User: The target is a PqqD family protein from Brevibacterium: MSPHEPVKLVRADDGSGVVLSPSTGKYFQLNATAAEVLEMTLDGMTFDGVANRLAEKFPEADKAAIRQDAEAIIGDFRSRGWVTA

The starting binder is a nanobody: QVQLQESGGGLVQAGGSLRLSCAVSGSLPSITGVGWYRQAPGKQREFVASILRSGSTYYRDSVKGRFTISRDNAKNTVYLQMNSLKPEDTAVYYCNARVINVEGPPPAYNYWGQGTQVTVSS

Computed backbone of the complex, before any changes:
Amino acid sequence: MSPHEPVKLVRADDGSGVVLSPSTGKYFQLNATAAEVLEMTLDGMTFDGVANRLAEKFPEADKAAIRQDAEAIIGDFRSRGWVTA
Amino acid sequence: QVQLQESGGGLVQAGGSLRLSCAVSGSLPSITGVGWYRQAPGKQREFVASILRSGSTYYRDSVKGRFTISRDNAKNTVYLQMNSLKPEDTAVYYCNARVINVEGPPPAYNYWGQGTQVTVSS
């Protein structure tokens, strides 16, 4: 059973983001890629969708490297309860 | 802080095998994955393989079937078994640990080892 908490993501001009956790009162800083992945996931995008979007943004990056980054980032968000799946 | 120590590199003939080790030390419940990158002279560093906290593994297409990444949690060590080595696998191999620290100030970092040379002679 993984509790889900609603978080608010605020993006900065450099693409980084800050997440406020209402349940703990803490805030968390994300780099630009992690912030973008959180935003896409909160908007309902699937893992495959996130990976494809990142691959389009970074067309010279290794496909497997893109997918492992996406899985690692989403997995961290899931372990924190910020996203459900 | 995270420290990574690579070992296991060396000189080997084509078709041979090597096993690289990456010992990970430091206080890091936030490591989301450990992997290997490589860099040949005059080329950009390229992804080779990774193993995530979940146990998921990823491989660059050119090494699939020849390389296997694995983890020994008791030793905090990640291994890259490299079989059927080719001259084009010659490179410095770097261990990488991905840390996402989302609590408090600055974002998580990638940590890199110093690298271990792998040379495959024809």

How does it sit?

Model: Every structure and outcome here is predicted, and none is measured. Numbering runs sequentially along each chain, without an antibody scheme.

The binder's CDR2 lies against a target helix. S50 hydrogen-bonds to target Q68, while S54, S56 and Y58 hydrogen-bond to target E71, beside which binder L52 rests. Framework F47 covers target D62 and A64, and framework R60 forms a salt bridge with that D62. In CDR3, R98 pairs with target D69, while I100 and V102 meet target I73 and L30.

Each mutant is made from, and compared with, the template, meaning the best binder so far.

User: Does the R98->Y, V102->Q mutant retain, exceed or fall short of the template's binding?

Model: It is predicted to fall short. Tyrosine cannot replace R98's charge opposite target D69, and glutamine is polar where valine met target L30. Either could matter, but the mutant cannot be placed reliably.

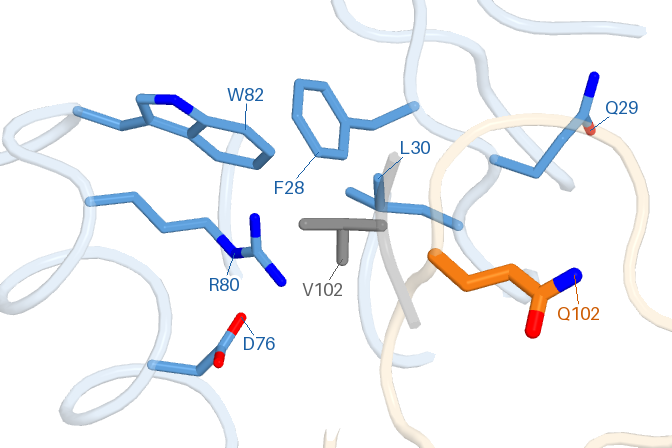
V102->Q near target L30, D76 and R80, with the old side chain gray, the new one orange and target residues blue. These views use one predicted model apiece and draw its polar contacts as dashes; the description keeps to bonds found in a majority of the models.

User: Does G104->A with P106->D favour or disfavour binding?

Model: It strongly disfavours predicted binding. G104 only grazes target Q29, P106 has no lasting contact, and the new pose is uncertain, so contacts do not explain this. Replacing glycine and proline may alter the loop's shape.

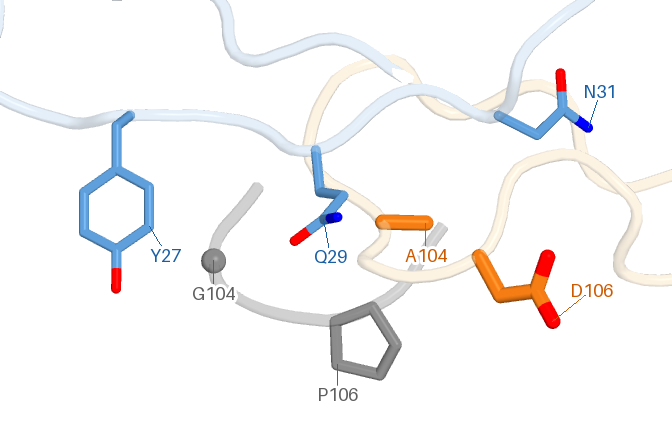
G104->A and P106->D laid onto the template's pose, near target Y27, Q29 and N31.

User: After E103->P, does the nanobody bind more or less avidly?

Model: Much less avidly, the prediction suggests. E103 only brushes target F28, leaving little contact to lose. No dependable pose emerges, perhaps because proline constrains the CDR3 backbone.

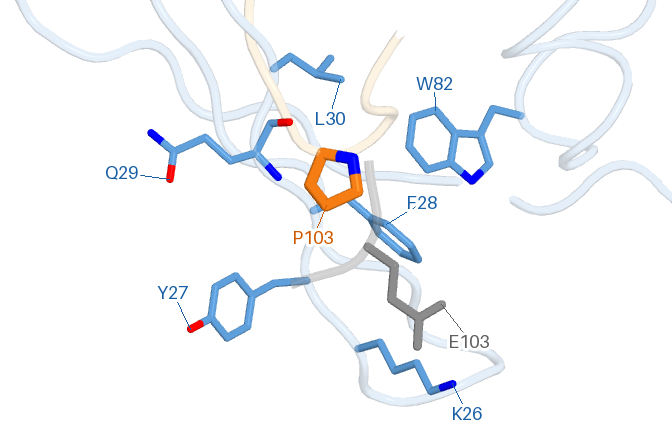
E103->P laid onto the template's pose, near target F28, Q29 and L30.

User: Does Y58->N match, exceed or fall short of the template?

Model: It falls short in predicted binding. Y58 lies along target R67, Q68 and E71 and hydrogen-bonds to the last. Asparagine's placement is unclear, but it is probably too short to do both jobs.

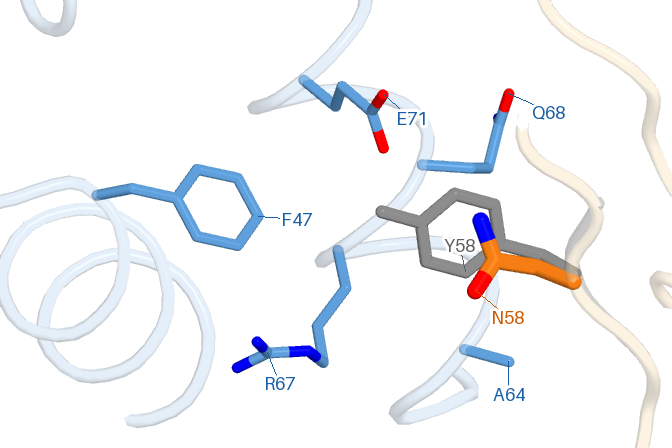
Y58->N laid onto the template's pose, beside target R67, Q68 and E71.

User: Is R53->S with S54->T favourable or unfavourable?

Model: It favours predicted binding and becomes the template. Position 53 has no steady contact before or after, and T54 keeps the hydrogen bond to target E71. Binder I100 and V102 lose their contacts with target I73 and L30. The contacts do not explain the gain, and neither substitution can be credited alone.

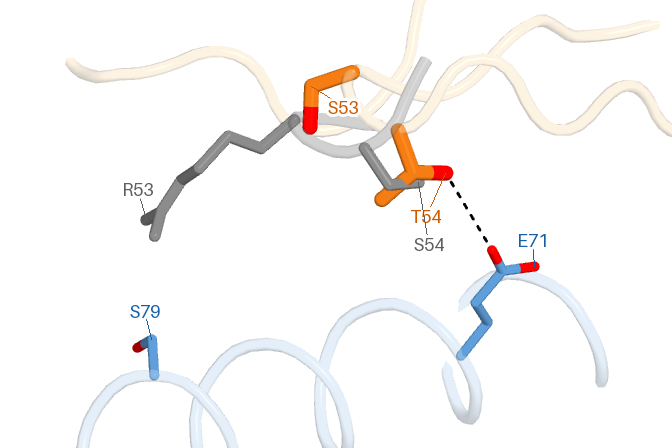
R53->S and S54->T with target E71 and S79.

User: With E103->Y and P107->L, is binding more or less avid?

Model: Less avid, as modelled. The old residues only skim target F28 and N31, whereas Y103 hydrogen-bonds to target R80 and L107 meets target T33. However, the binder shifts and its R60 loses the salt bridge to target D62, which may outweigh those additions.

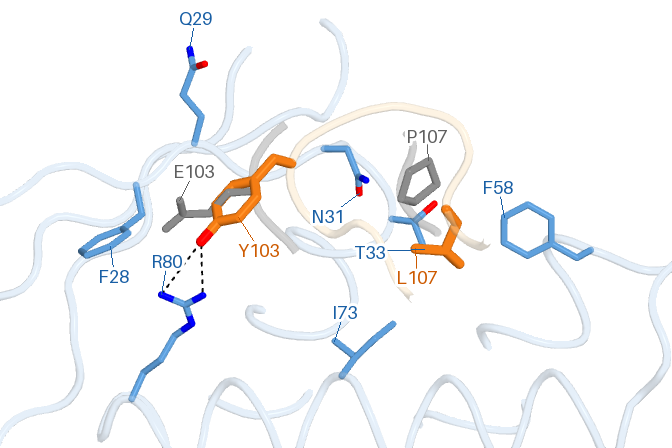
E103->Y and P107->L with target F28, N31, T33 and R80.

User: Does L52->K retain, exceed or fall short of the template's binding?

Model: It is predicted to fall far short. L52 rests against target E71. Lysine might seem a natural partner for glutamate, but no reliable pose results. Leucine may instead suit the nonpolar stem of that side chain.

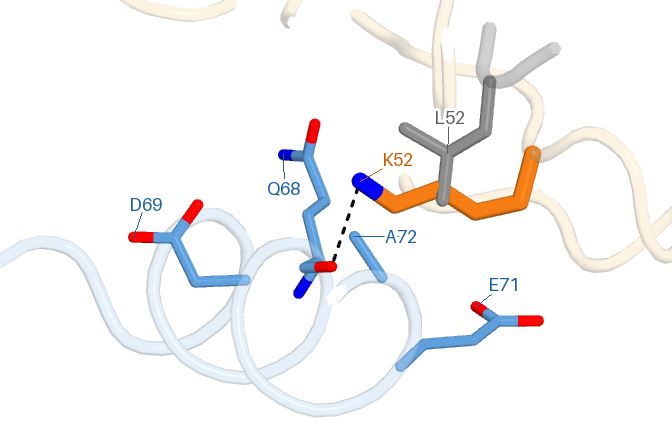
L52->K with target Q68, D69, E71 and A72.

User: Does L52->N favour or disfavour binding?

Model: It strongly disfavours modelled binding. Asparagine is near leucine in size but polar, and its placement is uncertain. This also suggests that the contact with target E71 relies on nonpolar packing.

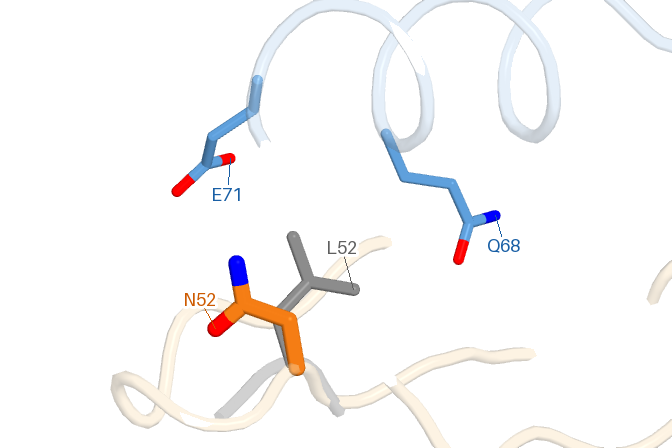
L52->N laid onto the template's pose, beside target Q68 and E71.

User: After E103->Y with P107->G, is the target bound more or less avidly?

Model: Far less avidly, by prediction. Y103 reaches target L30 and hydrogen-bonds to target D76 and R80. G107 has no stable contact, though binder P106 now meets target N31. The pose shifts, separating binder F47, Y58 and R60 from target A64, R67 and D62, respectively. The new loop contacts seem to cost established ones.

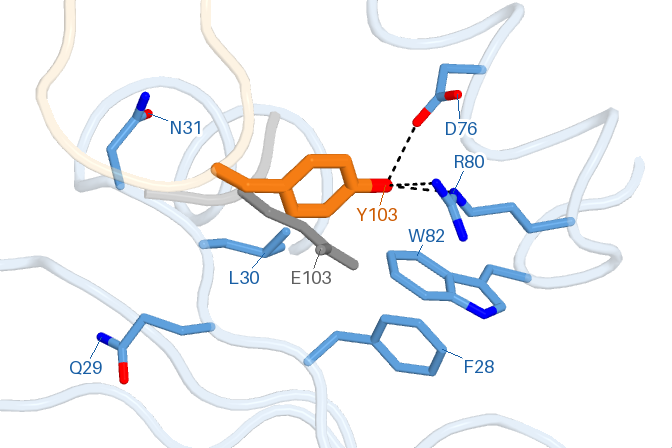
E103->Y with target L30, D76 and R80.

User: Does S50->L with G104->Q match, exceed or fall short of the template?

Model: Its computed binding falls far short. Leucine lacks the hydroxyl that bonds S50 to target Q68. G104 has no steady contact in this template, but glutamine could restrict the loop. With no trustworthy pose, the cause remains open.

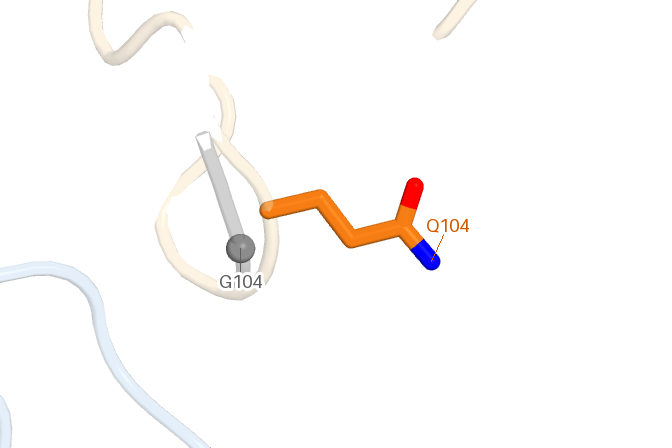
G104->Q, with no target residue close enough to draw.

User: Is L52->V with V102->A favourable or unfavourable?

Model: Very unfavourable for predicted binding. In the template, L52 leans on target E71 and V102 on target R80. Both substitutions shorten nonpolar side chains and may leave gaps, although the new arrangement is unresolved.

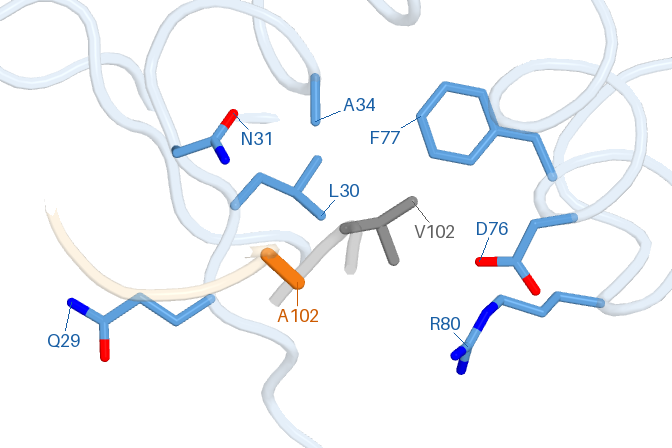
V102->A with target L30, D76, F77 and R80.

User: Do S56->L and G104->F make binding more or less avid?

Model: Much less avid, as computed. S56's hydrogen bond to target E71 is impossible for leucine's side chain, and a bulky ring replaces a glycine with no steady partner. Either might explain why no convincing pose appears.

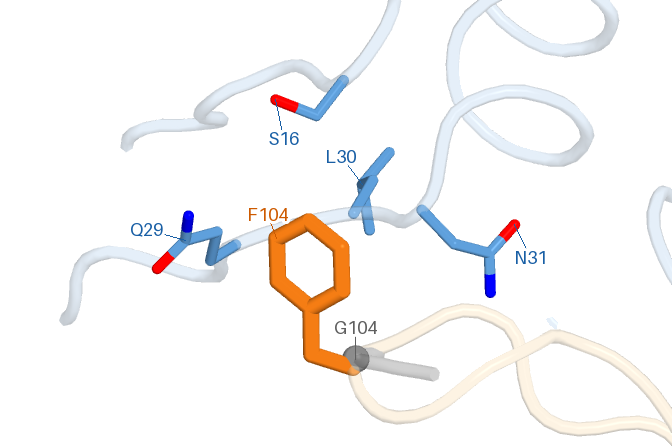
G104->F with target S16, Q29, L30 and N31.

User: Does Y59->I with R98->F retain, exceed or fall short of the template's binding?

Model: It is expected to fall far short. Y59 hardly reaches target A64, whereas R98 forms a salt bridge with target D69. The lost charge is a plausible cause, but it is not isolated here and the pose is uncertain.

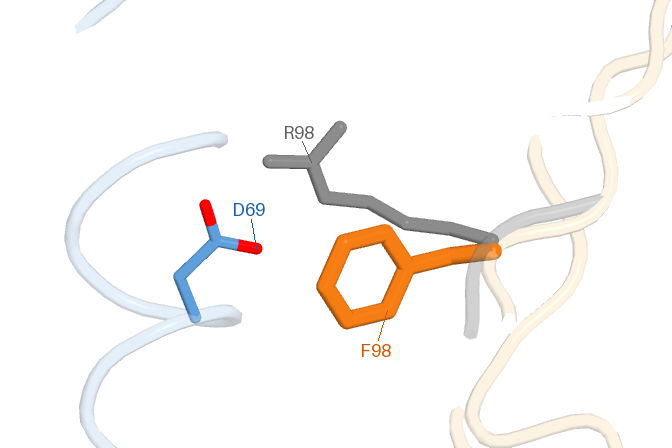
R98->F laid onto the template's pose, beside target D69.

User: Does S50->P with L52->F favour or disfavour binding?

Model: It heavily disfavours predicted binding. Proline cannot supply serine's hydrogen bond to target Q68, and phenylalanine may crowd leucine's place by target E71. Both are inferences, since the mutant has no settled pose.

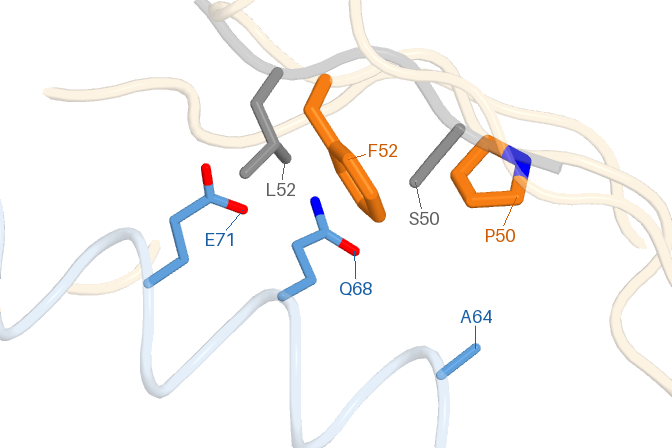
S50->P and L52->F with target A64, Q68 and E71.

User: After T54->Y, does the nanobody bind more or less avidly?

Model: Less avidly, the prediction suggests. Tyrosine gives up the hydrogen bond to target E71, instead touching target G75 and bonding to the backbone of target D76. As the binder shifts, its I100 and V102 regain target I73 and L30, but its F47 and R60 lose target A64 and D62. A small hydroxyl side chain seems to fit better.

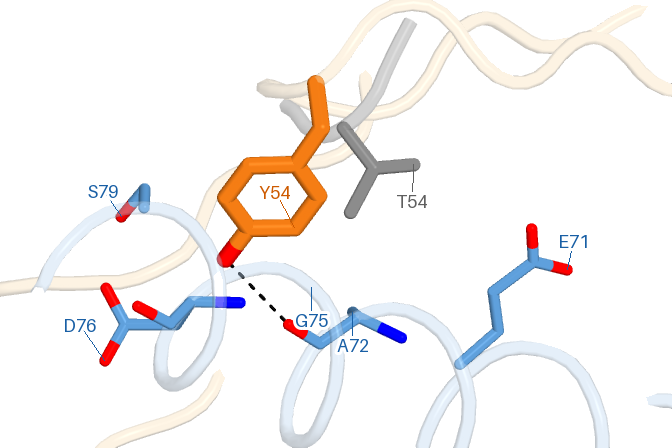
T54->Y with the old binder laid onto the new pose, near target E71, G75 and D76.

User: Does E103->I match, exceed or fall short of the template?

Model: It far exceeds it in predicted binding and becomes the template. Where glutamate only grazed target F28, isoleucine nestles against target F28 and R80, though binder F47 loses contact with target Q68. A branched nonpolar side chain plausibly suits the aromatic ring and arginine's hydrocarbon stem, without proline's backbone constraint or tyrosine's bulk.

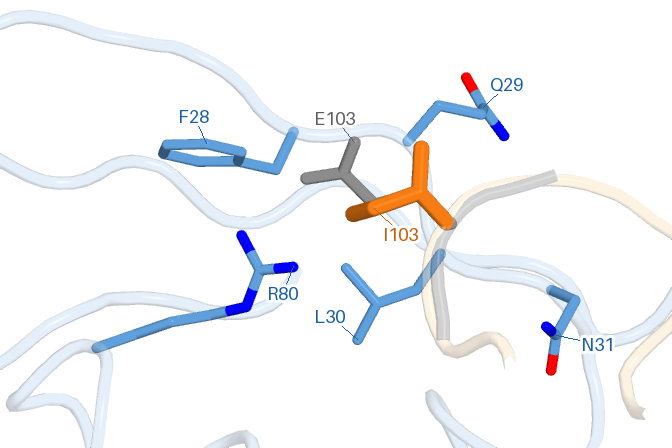
E103->I with target F28, L30 and R80.

User: Is R98->H with P105->Y favourable or unfavourable?

Model: Strongly unfavourable for modelled binding. Histidine is shorter than arginine and mostly neutral, so probably a poor partner for target D69. P105 only brushes target N31 but may shape the loop. The pose is unreliable, and the two effects cannot be separated.

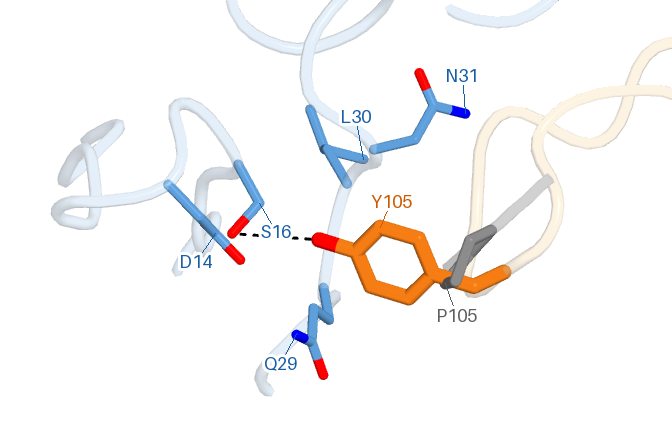
P105->Y with target S16, Q29 and N31.

User: Which design is best overall?

Model: The one carrying R53->S, S54->T and E103->I: QVQLQESGGGLVQAGGSLRLSCAVSGSLPSITGVGWYRQAPGKQREFVASILSTGSTYYRDSVKGRFTISRDNAKNTVYLQMNSLKPEDTAVYYCNARVINVIGPPPAYNYWGQGTQVTVSS

It is predicted to bind far better than the starting design, with a confidently modelled interface.

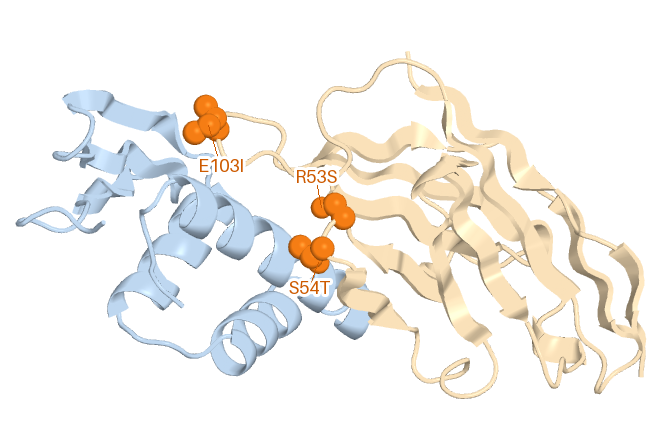
The whole final complex, with the target pale blue, the binder pale orange and side chains that differ from the start as orange spheres.

User: What does this target want from a binder?

Model: Along the target helix, the predictions favour small hydroxyl side chains: binder S50 for target Q68, and binder T54 and S56 for target E71. Binder L52 and Y58 add nonpolar and aromatic packing against both, with Y58 also donating a hydrogen bond. Binder R60 and R98 supply positive charges for target D62 and D69, and the ring of binder F47 covers target D62, A64 and A65.

In CDR3, they favour branched nonpolar residues. I100 meets target D69 and A72, V102 sits among target A34, I73, D76 and F77, and I103 lies against target F28 and R80. The backbone of binder N101, V102 and G104 hydrogen-bonds to target N31, and that of G104 also to target Q29.

They argue against polar replacements for binder L52, asparagine at 58, proline at 103 and tyrosine at 54. Mutants that replace binder S50, S56, R98, G104 or the CDR3 prolines also fare worse, though that evidence comes from paired substitutions. Extra contacts are no guarantee: every mutant whose pose shifts away from the salt bridge with target D62 has weaker predicted binding.